Biochemist: A loop histidine of our target, ribosome-binding factor A from Alphaproteobacteria, meets both the heavy chain (HC) and the light chain (LC) of this antibody Fv.

The target is: MKRNIKEPSSRQLKVGENLRKAISFLLQNHSFHNPIIDKSSILVSEVKISPDLSNASVYISTLGGLNNSQELIYALNNSFKPLKGPLTRELKLRRAPNLTFMLDDSFERQVYIDNLIENAKK

The starting antibody is: VH: QVQLQQSGAELARPGASVKLSCKASGYTFTRYEMNWVKQRTGQGLEWIGEIQPFFGIIYYNEKFKGKATLTADKSSSTAYMQLSSLTSEDSAVYFCTRPGELERRPRGGFGYWGQGTLVTVSA VL: QAVVTQESALTTSPGETVTLTCRSSTGAVTDGNFANWVQEKPDHLFTGLIGGTNKRLPGVPARFSGSLIGDKAALTITGAQTEDEAIYFCALQLGDDWVFGGGTKLTVL

The two are predicted to dock like this:
Amino acid sequence: MKRNIKEPSSRQLKVGENLRKAISFLLQNHSFHNPIIDKSSILVSEVKISPDLSNASVYISTLGGLNNSQELIYALNNSFKPLKGPLTRELKLRRAPNLTFMLDDSFERQVYIDNLIENAKK
Amino acid sequence: QVQLQQSGAELARPGASVKLSCKASGYTFTRYEMNWVKQRTGQGLEWIGEIQPFFGIIYYNEKFKGKATLTADKSSSTAYMQLSSLTSEDSAVYFCTRPGELERRPRGGFGYWGQGTLVTVSA
Amino acid sequence: QAVVTQESALTTSPGETVTLTCRSSTGAVTDGNFANWVQEKPDHLFTGLIGGTNKRLPGVPARFSGSLIGDKAALTITGAQTEDEAIYFCALQLGDDWVFGGGTKLTVL
């Protein structure tokens, strides 16, 4: 039975938060053997999961900005494809959701904040 | 204190298998990869592979695929390496080693080392 | 196949500054290769010194520093001490692999 799209179910919220924590853990504690990812300071803002738990949108931001944001997103999407199985097993999910990485809507605000930090070093 | 305590020396015949262990203490085991490194007399160091213990994600040096099998047991904070189909070329000291602490995040590496396990394959 | 090359041996004196280098056959060494420096003392006593090109590990003396010089990773010992006599390995992340150099034997006379 499908749930109302406007209000996520309790299971959607729990799976989304568990995914956010697990993905954040990997980004902080795992070498992806990919310099674009491994040199970046990546924050996971939110994970939105579909009502049927089959698709997850992973919203990220970076400190200091990244001129090649499309390249980073491509690298993340590729690097996490083989990790769906391990993530599914650790989170005890029946089946792995498809992960799609996206830039956070507040990216411009992030750049503005970073510029304020740099100017304060005077 | 980070400590990596490795299992004792192994004496094996050609064709056998051995399983080496590396018990970690003094840190959160699942937060860092565990690397394995081979040292033969006169050959320097060879990276065998690494395992991320939380998810069981493994990278192998191509030269050791089929020779080495890495596993980890989160409940005992112990990493394992099994060496199969032993030959005299496998006689070496084997080390487990973990990355050092970096300000932003671990990036892999060889910061803390176990004491090594001698494996001798007698012909 | 990638090769990481180090000086085979260097000699220095107490108080002198010595620099060890680490070169990759695949091209210039960058921060994306995450250079590591490891010290080996007698009886297989290994100690990590530097990771991520220039990040000194906790407890490592300040006389050890890591950098990039030209196309190479470098370990500099400023004010070498007799206890620094050891073999020094570098390791570079090249693709999916870590590759160790052959090691530099540093003699302090």

How do they fit together?

Structural biologist: All structures and outcomes here are computed predictions, so experiments might show different effects on binding. Numbering is sequential along each chain, and residues without HC or LC belong to the target. That histidine, His33, lies among HC Trp47, HC Glu50, HC Tyr59, LC Gln93 and LC Asp96. CDR-H2 covers a helical surface around Phe25 and Glu90, while CDR-H3 and CDR-L1 reach the region of Asp38 and Lys39.

Biochemist: What does HC arginine 107 to valine do?

Structural biologist: It is predicted to weaken binding. This CDR-H3 arginine rests against Asp38 and hydrogen-bonds to its backbone, which a valine side chain cannot do. The mutant cannot be placed reliably, so that explanation is tentative. The starting antibody remains the parent sequence.

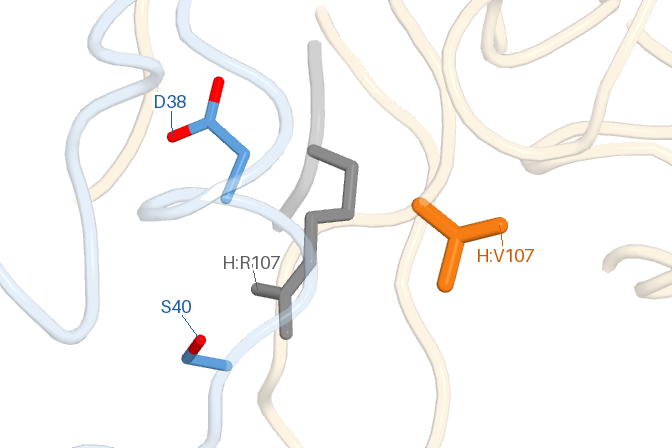
HC arginine 107 to valine, overlaid on the earlier pose near Asp38 and Ser40, with the old side chain gray, the new one orange and the target blue. These views use one predicted model apiece and draw its polar contacts as dashes; the text follows the consensus of the predictions, so the two can differ.

Biochemist: And HC arginine 107 to lysine, with LC glycine 32 to asparagine?

Structural biologist: That design is a far better predicted binder and becomes the parent sequence. In CDR-L1, glycine only grazes Pro35 and Lys39, whereas asparagine sits against the proline and hydrogen-bonds to Lys39. HC Lys107 trades Asp38 for Gln28, HC Glu33 gains contact with His30, and HC Arg105 lets go of Leu27 and Gln28. The added amide plausibly helps, but the mutations share the credit.

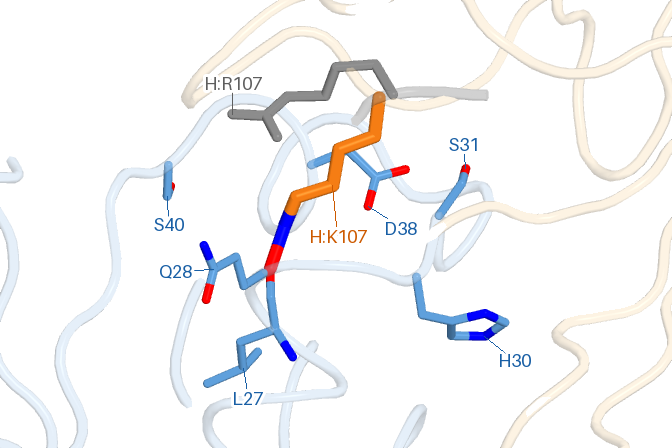
HC arginine 107 to lysine, with Gln28 and Asp38.

Biochemist: What about HC tyrosine 59 to asparagine, HC lysine 107 to asparagine and LC phenylalanine 34 to tyrosine?

Structural biologist: Together they are predicted to be deleterious. HC Tyr59 in CDR-H2 spans His30, Phe32 and His33 and bonds to the Phe32 backbone; asparagine scarcely reaches His33. HC Asn107 loses Gln28, LC Tyr34 loses Pro35, and HC Trp47 leaves His33. Gains elsewhere, including a salt bridge from HC Arg105 to Asp38, apparently cannot compensate.

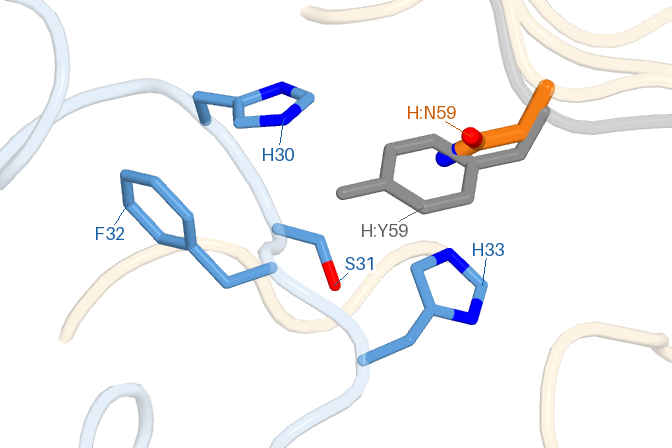
HC tyrosine 59 to asparagine, beside His30, Phe32 and His33.

Biochemist: How do HC tyrosine 59 to phenylalanine, HC arginine 105 to lysine and LC asparagine 32 to phenylalanine fare?

Structural biologist: The design is far inferior by the score. In the parent sequence, these positions hydrogen-bond to the Phe32 backbone, the Lys39 backbone and Lys39, respectively. Phenylalanine lacks both tyrosine's hydroxyl and asparagine's amide, which may matter, but the new geometry is too uncertain to assign a cause.

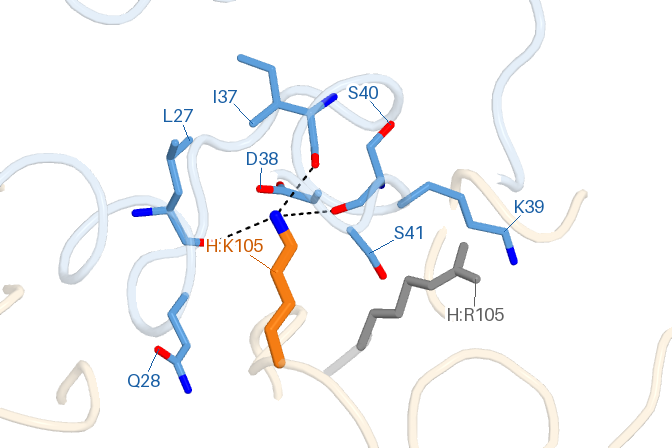
HC arginine 105 to lysine, near Asp38, Lys39 and Ser40.

Biochemist: Suppose we take HC phenylalanine 54 to tyrosine and HC phenylalanine 55 to tyrosine?

Structural biologist: The pair is predicted to be neutral and is not kept. In CDR-H2, HC Tyr55 retains the hydrophobic patch of Ala22, Phe25, Leu26, Pro86 and Leu87, exchanging Glu90 contact for a bond from its backbone to Arg89. HC Tyr54 loses Phe25 and only brushes Glu90. Gains and losses may cancel.

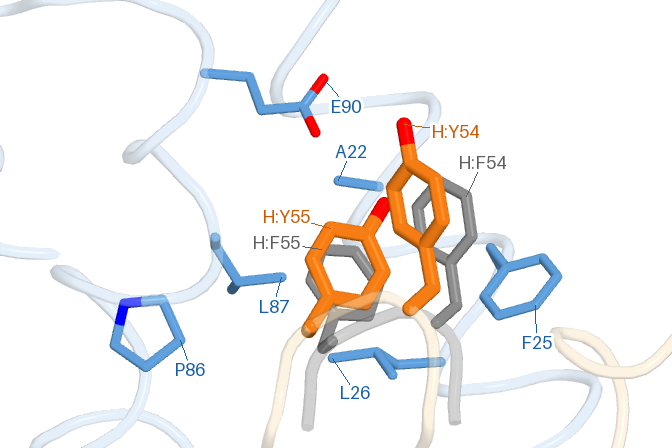
HC phenylalanines 54 and 55 to tyrosine, with Phe25, Leu26, Pro86 and Glu90.

Biochemist: What of HC arginine 105 to aspartate with HC lysine 107 to arginine?

Structural biologist: This is a poorer predicted binder. Aspartate gives up the bond to the Lys39 backbone and finds no lasting partner, while HC Arg107 leaves Gln28 and merely skims Asp38 and Lys39. A short acidic side chain may be ill suited to a loop near Asp38.

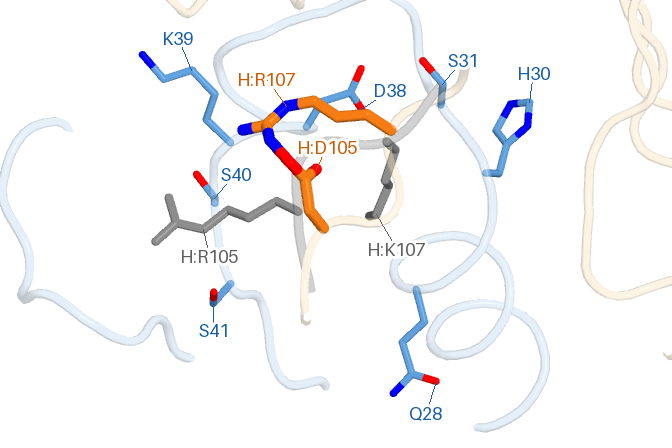
HC arginine 105 to aspartate and HC lysine 107 to arginine, near Gln28, Asp38 and Lys39.

Biochemist: And HC glutamate 33 to aspartate, HC glutamine 52 to asparagine and HC arginine 105 to lysine?

Structural biologist: They are predicted to strengthen binding, and all enter the parent sequence. HC Asp33 in CDR-H1 keeps the hydrogen bonds to His30 and the Ser31 backbone, and HC Asn52 in CDR-H2 still touches His30. HC Lys105 switches its bond from the backbone of Lys39 to that of Leu27 and lies along Asp38, Lys39 and Ser40. HC Arg31 also picks up Phe25. Shorter side chains may hold His30 with less loss of freedom, though no mutation is isolated.

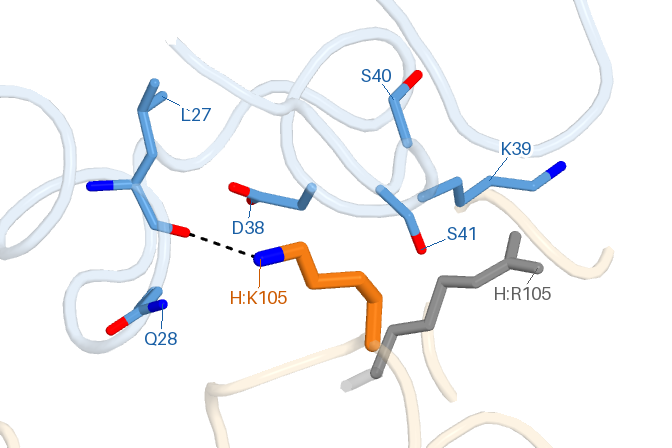
HC arginine 105 to lysine, with Leu27, Asp38, Lys39 and Ser40.

Biochemist: What happens with HC glutamate 50 to histidine and LC asparagine 32 to serine?

Structural biologist: The design is inferior by the score. Histidine in CDR-H2 preserves glutamate's contact and hydrogen bond with His33, so the contacts show no loss there. Serine stays against Pro35 but drops the Lys39 bond, perhaps because it is too short.

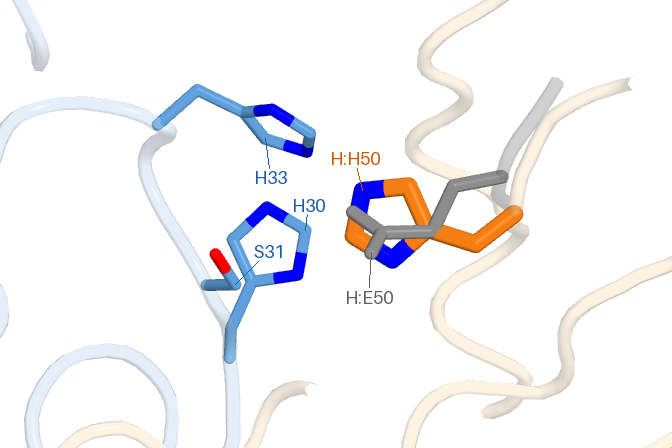
HC glutamate 50 to histidine, beside His30, Ser31 and His33.

Biochemist: How about HC phenylalanine 54 to arginine?

Structural biologist: It is predicted to be beneficial and is carried forward. The phenylalanine touches Phe25 and Glu90; arginine keeps Phe25 and forms a salt bridge with Glu90. Its hydrocarbon stem and positive tip seem to suit this border between aromatic and acidic surface, even though HC Asn52 loses His30.

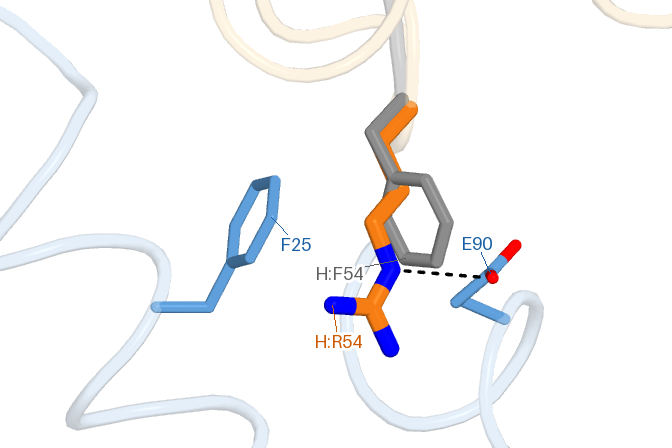
HC phenylalanine 54 to arginine, with Phe25 and Glu90.

Biochemist: And HC arginine 31 to threonine?

Structural biologist: The design is level by the score, so the arginine stays. Threonine in CDR-H1 replaces firm contact with Phe25 by a light touch on Phe25 and Asn29, while HC Lys105 gains a bond to the Ser40 backbone. The lost contact may be minor, or offset.

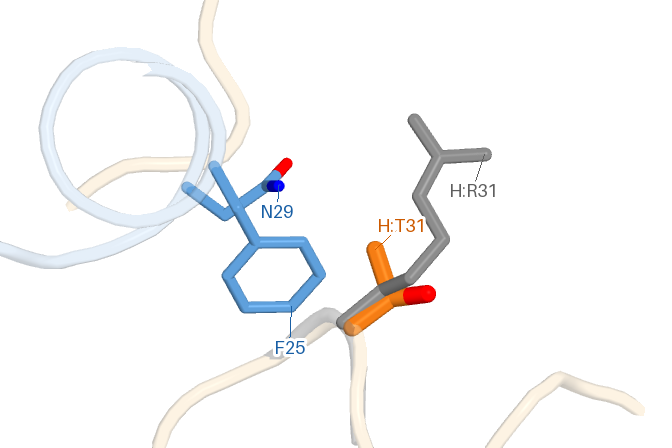
HC arginine 31 to threonine, near Phe25 and Asn29.

Biochemist: What do HC arginine 54 to glutamate and HC lysine 107 to alanine give?

Structural biologist: A poorer predicted binder. Glutamate still meets Phe25 but cannot form the Glu90 salt bridge. HC Lys107, which bonds to the Asp38 backbone in this parent sequence, becomes a methyl group that just grazes Ser31. HC Phe55 also loses Pro86. Either mutation could be responsible.

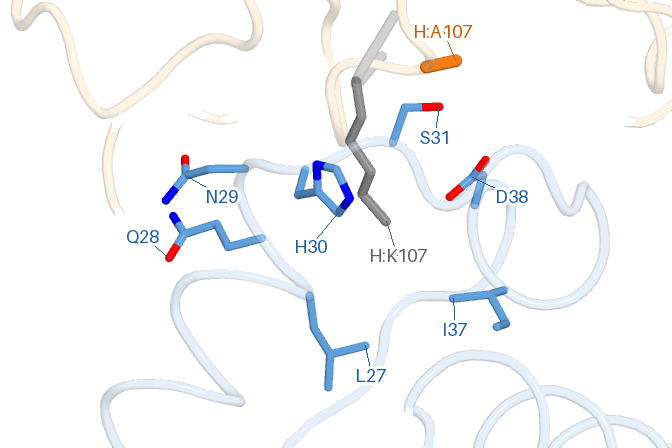
HC lysine 107 to alanine, with Ser31 and Asp38.

Biochemist: What about LC asparagine 32 to tryptophan with LC phenylalanine 34 to glutamine?

Structural biologist: They are predicted to weaken binding greatly. Tryptophan covers Pro35, Ile36 and Lys39 but lacks the Lys39 hydrogen bond. Glutamine keeps only Lys39, where the phenylalanine ring also covers Pro35 and Asp38. CDR-L1 seems to prefer its amide and aromatic ring where the parent sequence has them.

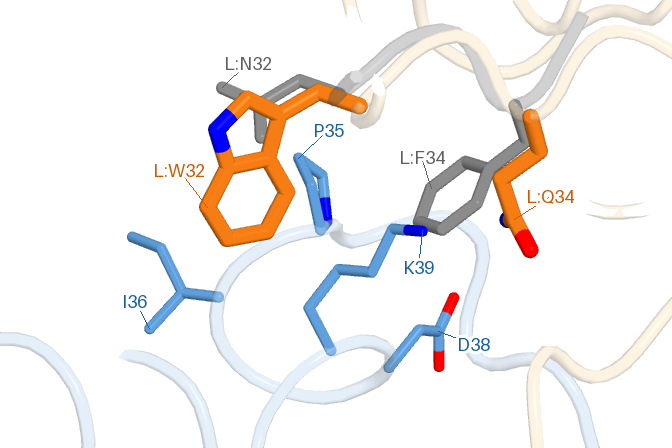
LC asparagine 32 to tryptophan and LC phenylalanine 34 to glutamine, with Pro35, Ile36, Asp38 and Lys39.

Biochemist: And between those positions, LC asparagine 33 to glutamate?

Structural biologist: It is predicted to be neutral and is not adopted. Neither side chain engages the target consistently, which probably explains why the added charge is tolerated.

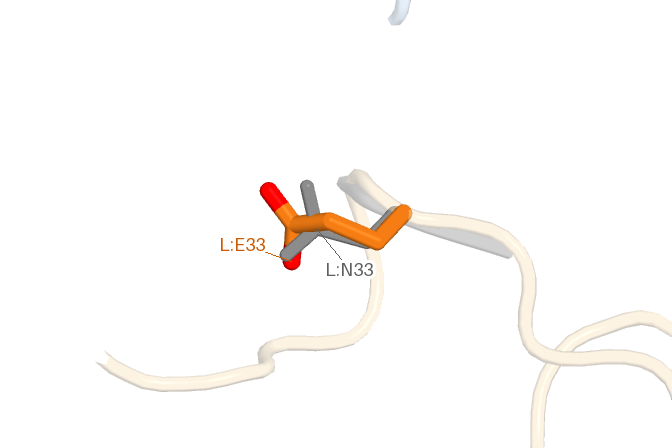
LC asparagine 33 to glutamate, with no target residue close enough to draw.

Biochemist: How do HC threonine 30 to aspartate and HC arginine 54 to glutamate compare with the parent sequence?

Structural biologist: That design is inferior by the score. HC position 30, in CDR-H1, hardly meets Phe25 with either side chain. HC Glu54 keeps Phe25 but replaces the salt bridge with a negative charge close to Glu90. Both designs carrying this glutamate fall behind, suggesting a charge mismatch, although each includes another mutation.

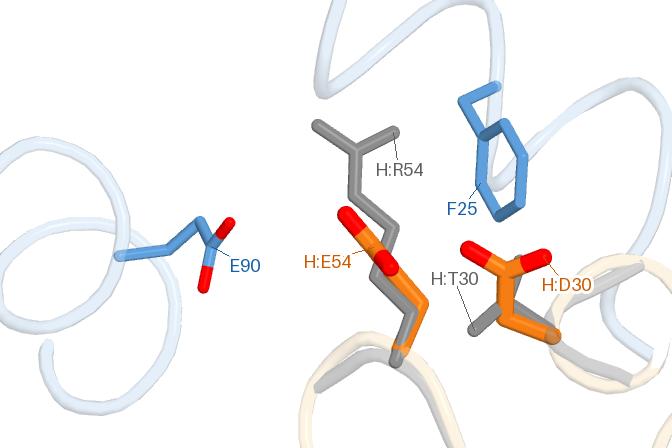
HC arginine 54 to glutamate and HC threonine 30 to aspartate, near Phe25 and Glu90.

Biochemist: What does HC glutamate 50 to threonine do?

Structural biologist: It is predicted to be deleterious. Glutamate lies against His33 and hydrogen-bonds to it, whereas the shorter threonine barely reaches it. HC Asn52 regains His30, but that apparently does not replace a polar partner for His33.

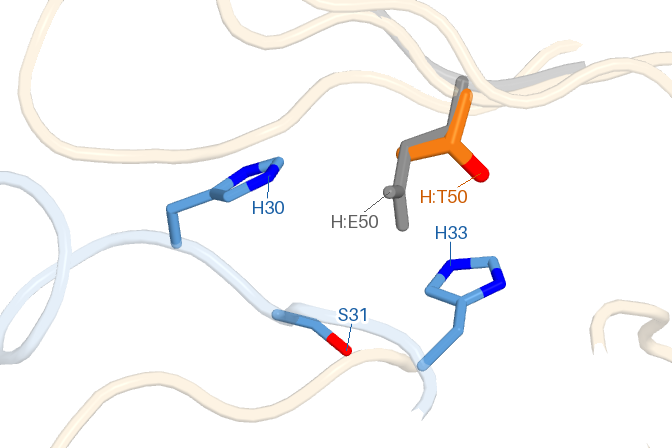
HC glutamate 50 to threonine, beside His30, Ser31 and His33.

Biochemist: And LC asparagine 32 to methionine?

Structural biologist: This mutation is predicted to weaken binding. Methionine touches both Pro35 and Lys39, but the hydrogen bond to Lys39 disappears. With no other mutation present, this is the clearest suggestion that the amide offers more than space filling.

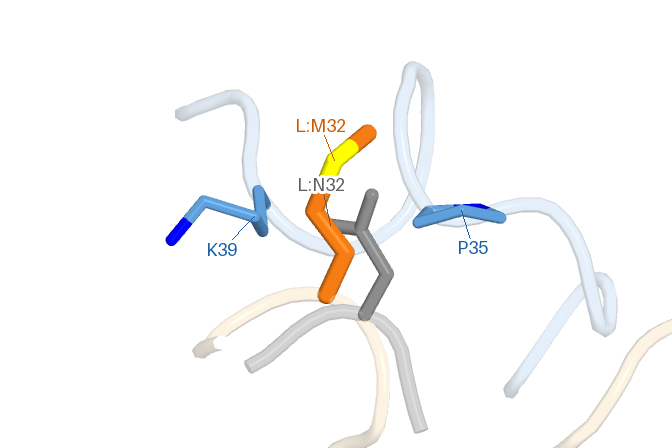
LC asparagine 32 to methionine, with Pro35 and Lys39.

Biochemist: What about HC isoleucine 57 to phenylalanine with LC phenylalanine 34 to leucine?

Structural biologist: The design is a far poorer predicted binder. The CDR-H2 isoleucine nestles among Leu26, His30, Leu83 and Pro86; phenylalanine keeps only Leu83. LC Leu34 loses the ring's hold on Pro35, Asp38 and Lys39. New hydrogen bonds form elsewhere, but HC Phe55 loses Ala22 and HC Tyr59 loses His30. Both replacements are hydrophobic, so shape is the likelier problem, at either site or both.

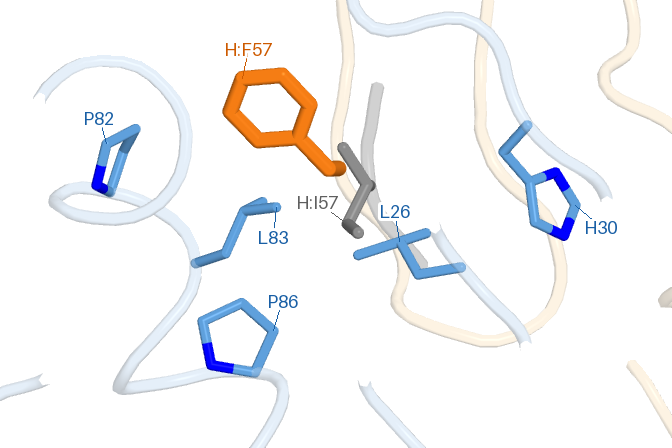
HC isoleucine 57 to phenylalanine, among Leu26, His30, Leu83 and Pro86.

Biochemist: Which design comes out best overall?

Structural biologist: The one carrying HC Asp33, HC Asn52, HC Arg54, HC Lys105, HC Lys107 and LC Asn32. It is a far better predicted binder than the start, with a confidently modelled interface.

Its sequence is: VH: QVQLQQSGAELARPGASVKLSCKASGYTFTRYDMNWVKQRTGQGLEWIGEINPRFGIIYYNEKFKGKATLTADKSSSTAYMQLSSLTSEDSAVYFCTRPGELERKPKGGFGYWGQGTLVTVSA VL: QAVVTQESALTTSPGETVTLTCRSSTGAVTDNNFANWVQEKPDHLFTGLIGGTNKRLPGVPARFSGSLIGDKAALTITGAQTEDEAIYFCALQLGDDWVFGGGTKLTVL

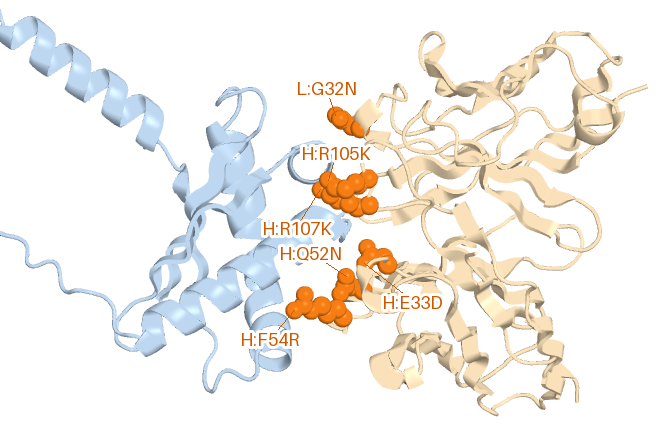
The whole final complex, with the target pale blue, the antibody pale orange and side chains that differ from the start as orange spheres.

Biochemist: So what does this target want from a binder?

Structural biologist: On the helical patch, the predictions favor an aromatic ring at HC 55 and a branched isoleucine at HC 57. At its edge, HC Arg54 joins framework HC Lys74 in pairing with Glu90. The loop from His30 to His33 is held by HC Asp33 and HC Glu50 as hydrogen-bond partners, with the rings of HC Trp47 and HC Tyr59 alongside. Around Pro35 and Lys39, the favored pair is an amide at LC 32 and phenylalanine at LC 34. Lysines at HC 105 and HC 107 finish against Gln28 and the Asp38 backbone, though their contacts shift between designs and neither is introduced alone.

The predictions argue against threonine at HC 50 and against giving up the Lys39 hydrogen bond at LC 32. Less directly, from combined mutations, they disfavor acids at HC 54 or HC 105, extra bulk at HC 57, and removing the rings at HC 59 or LC 34.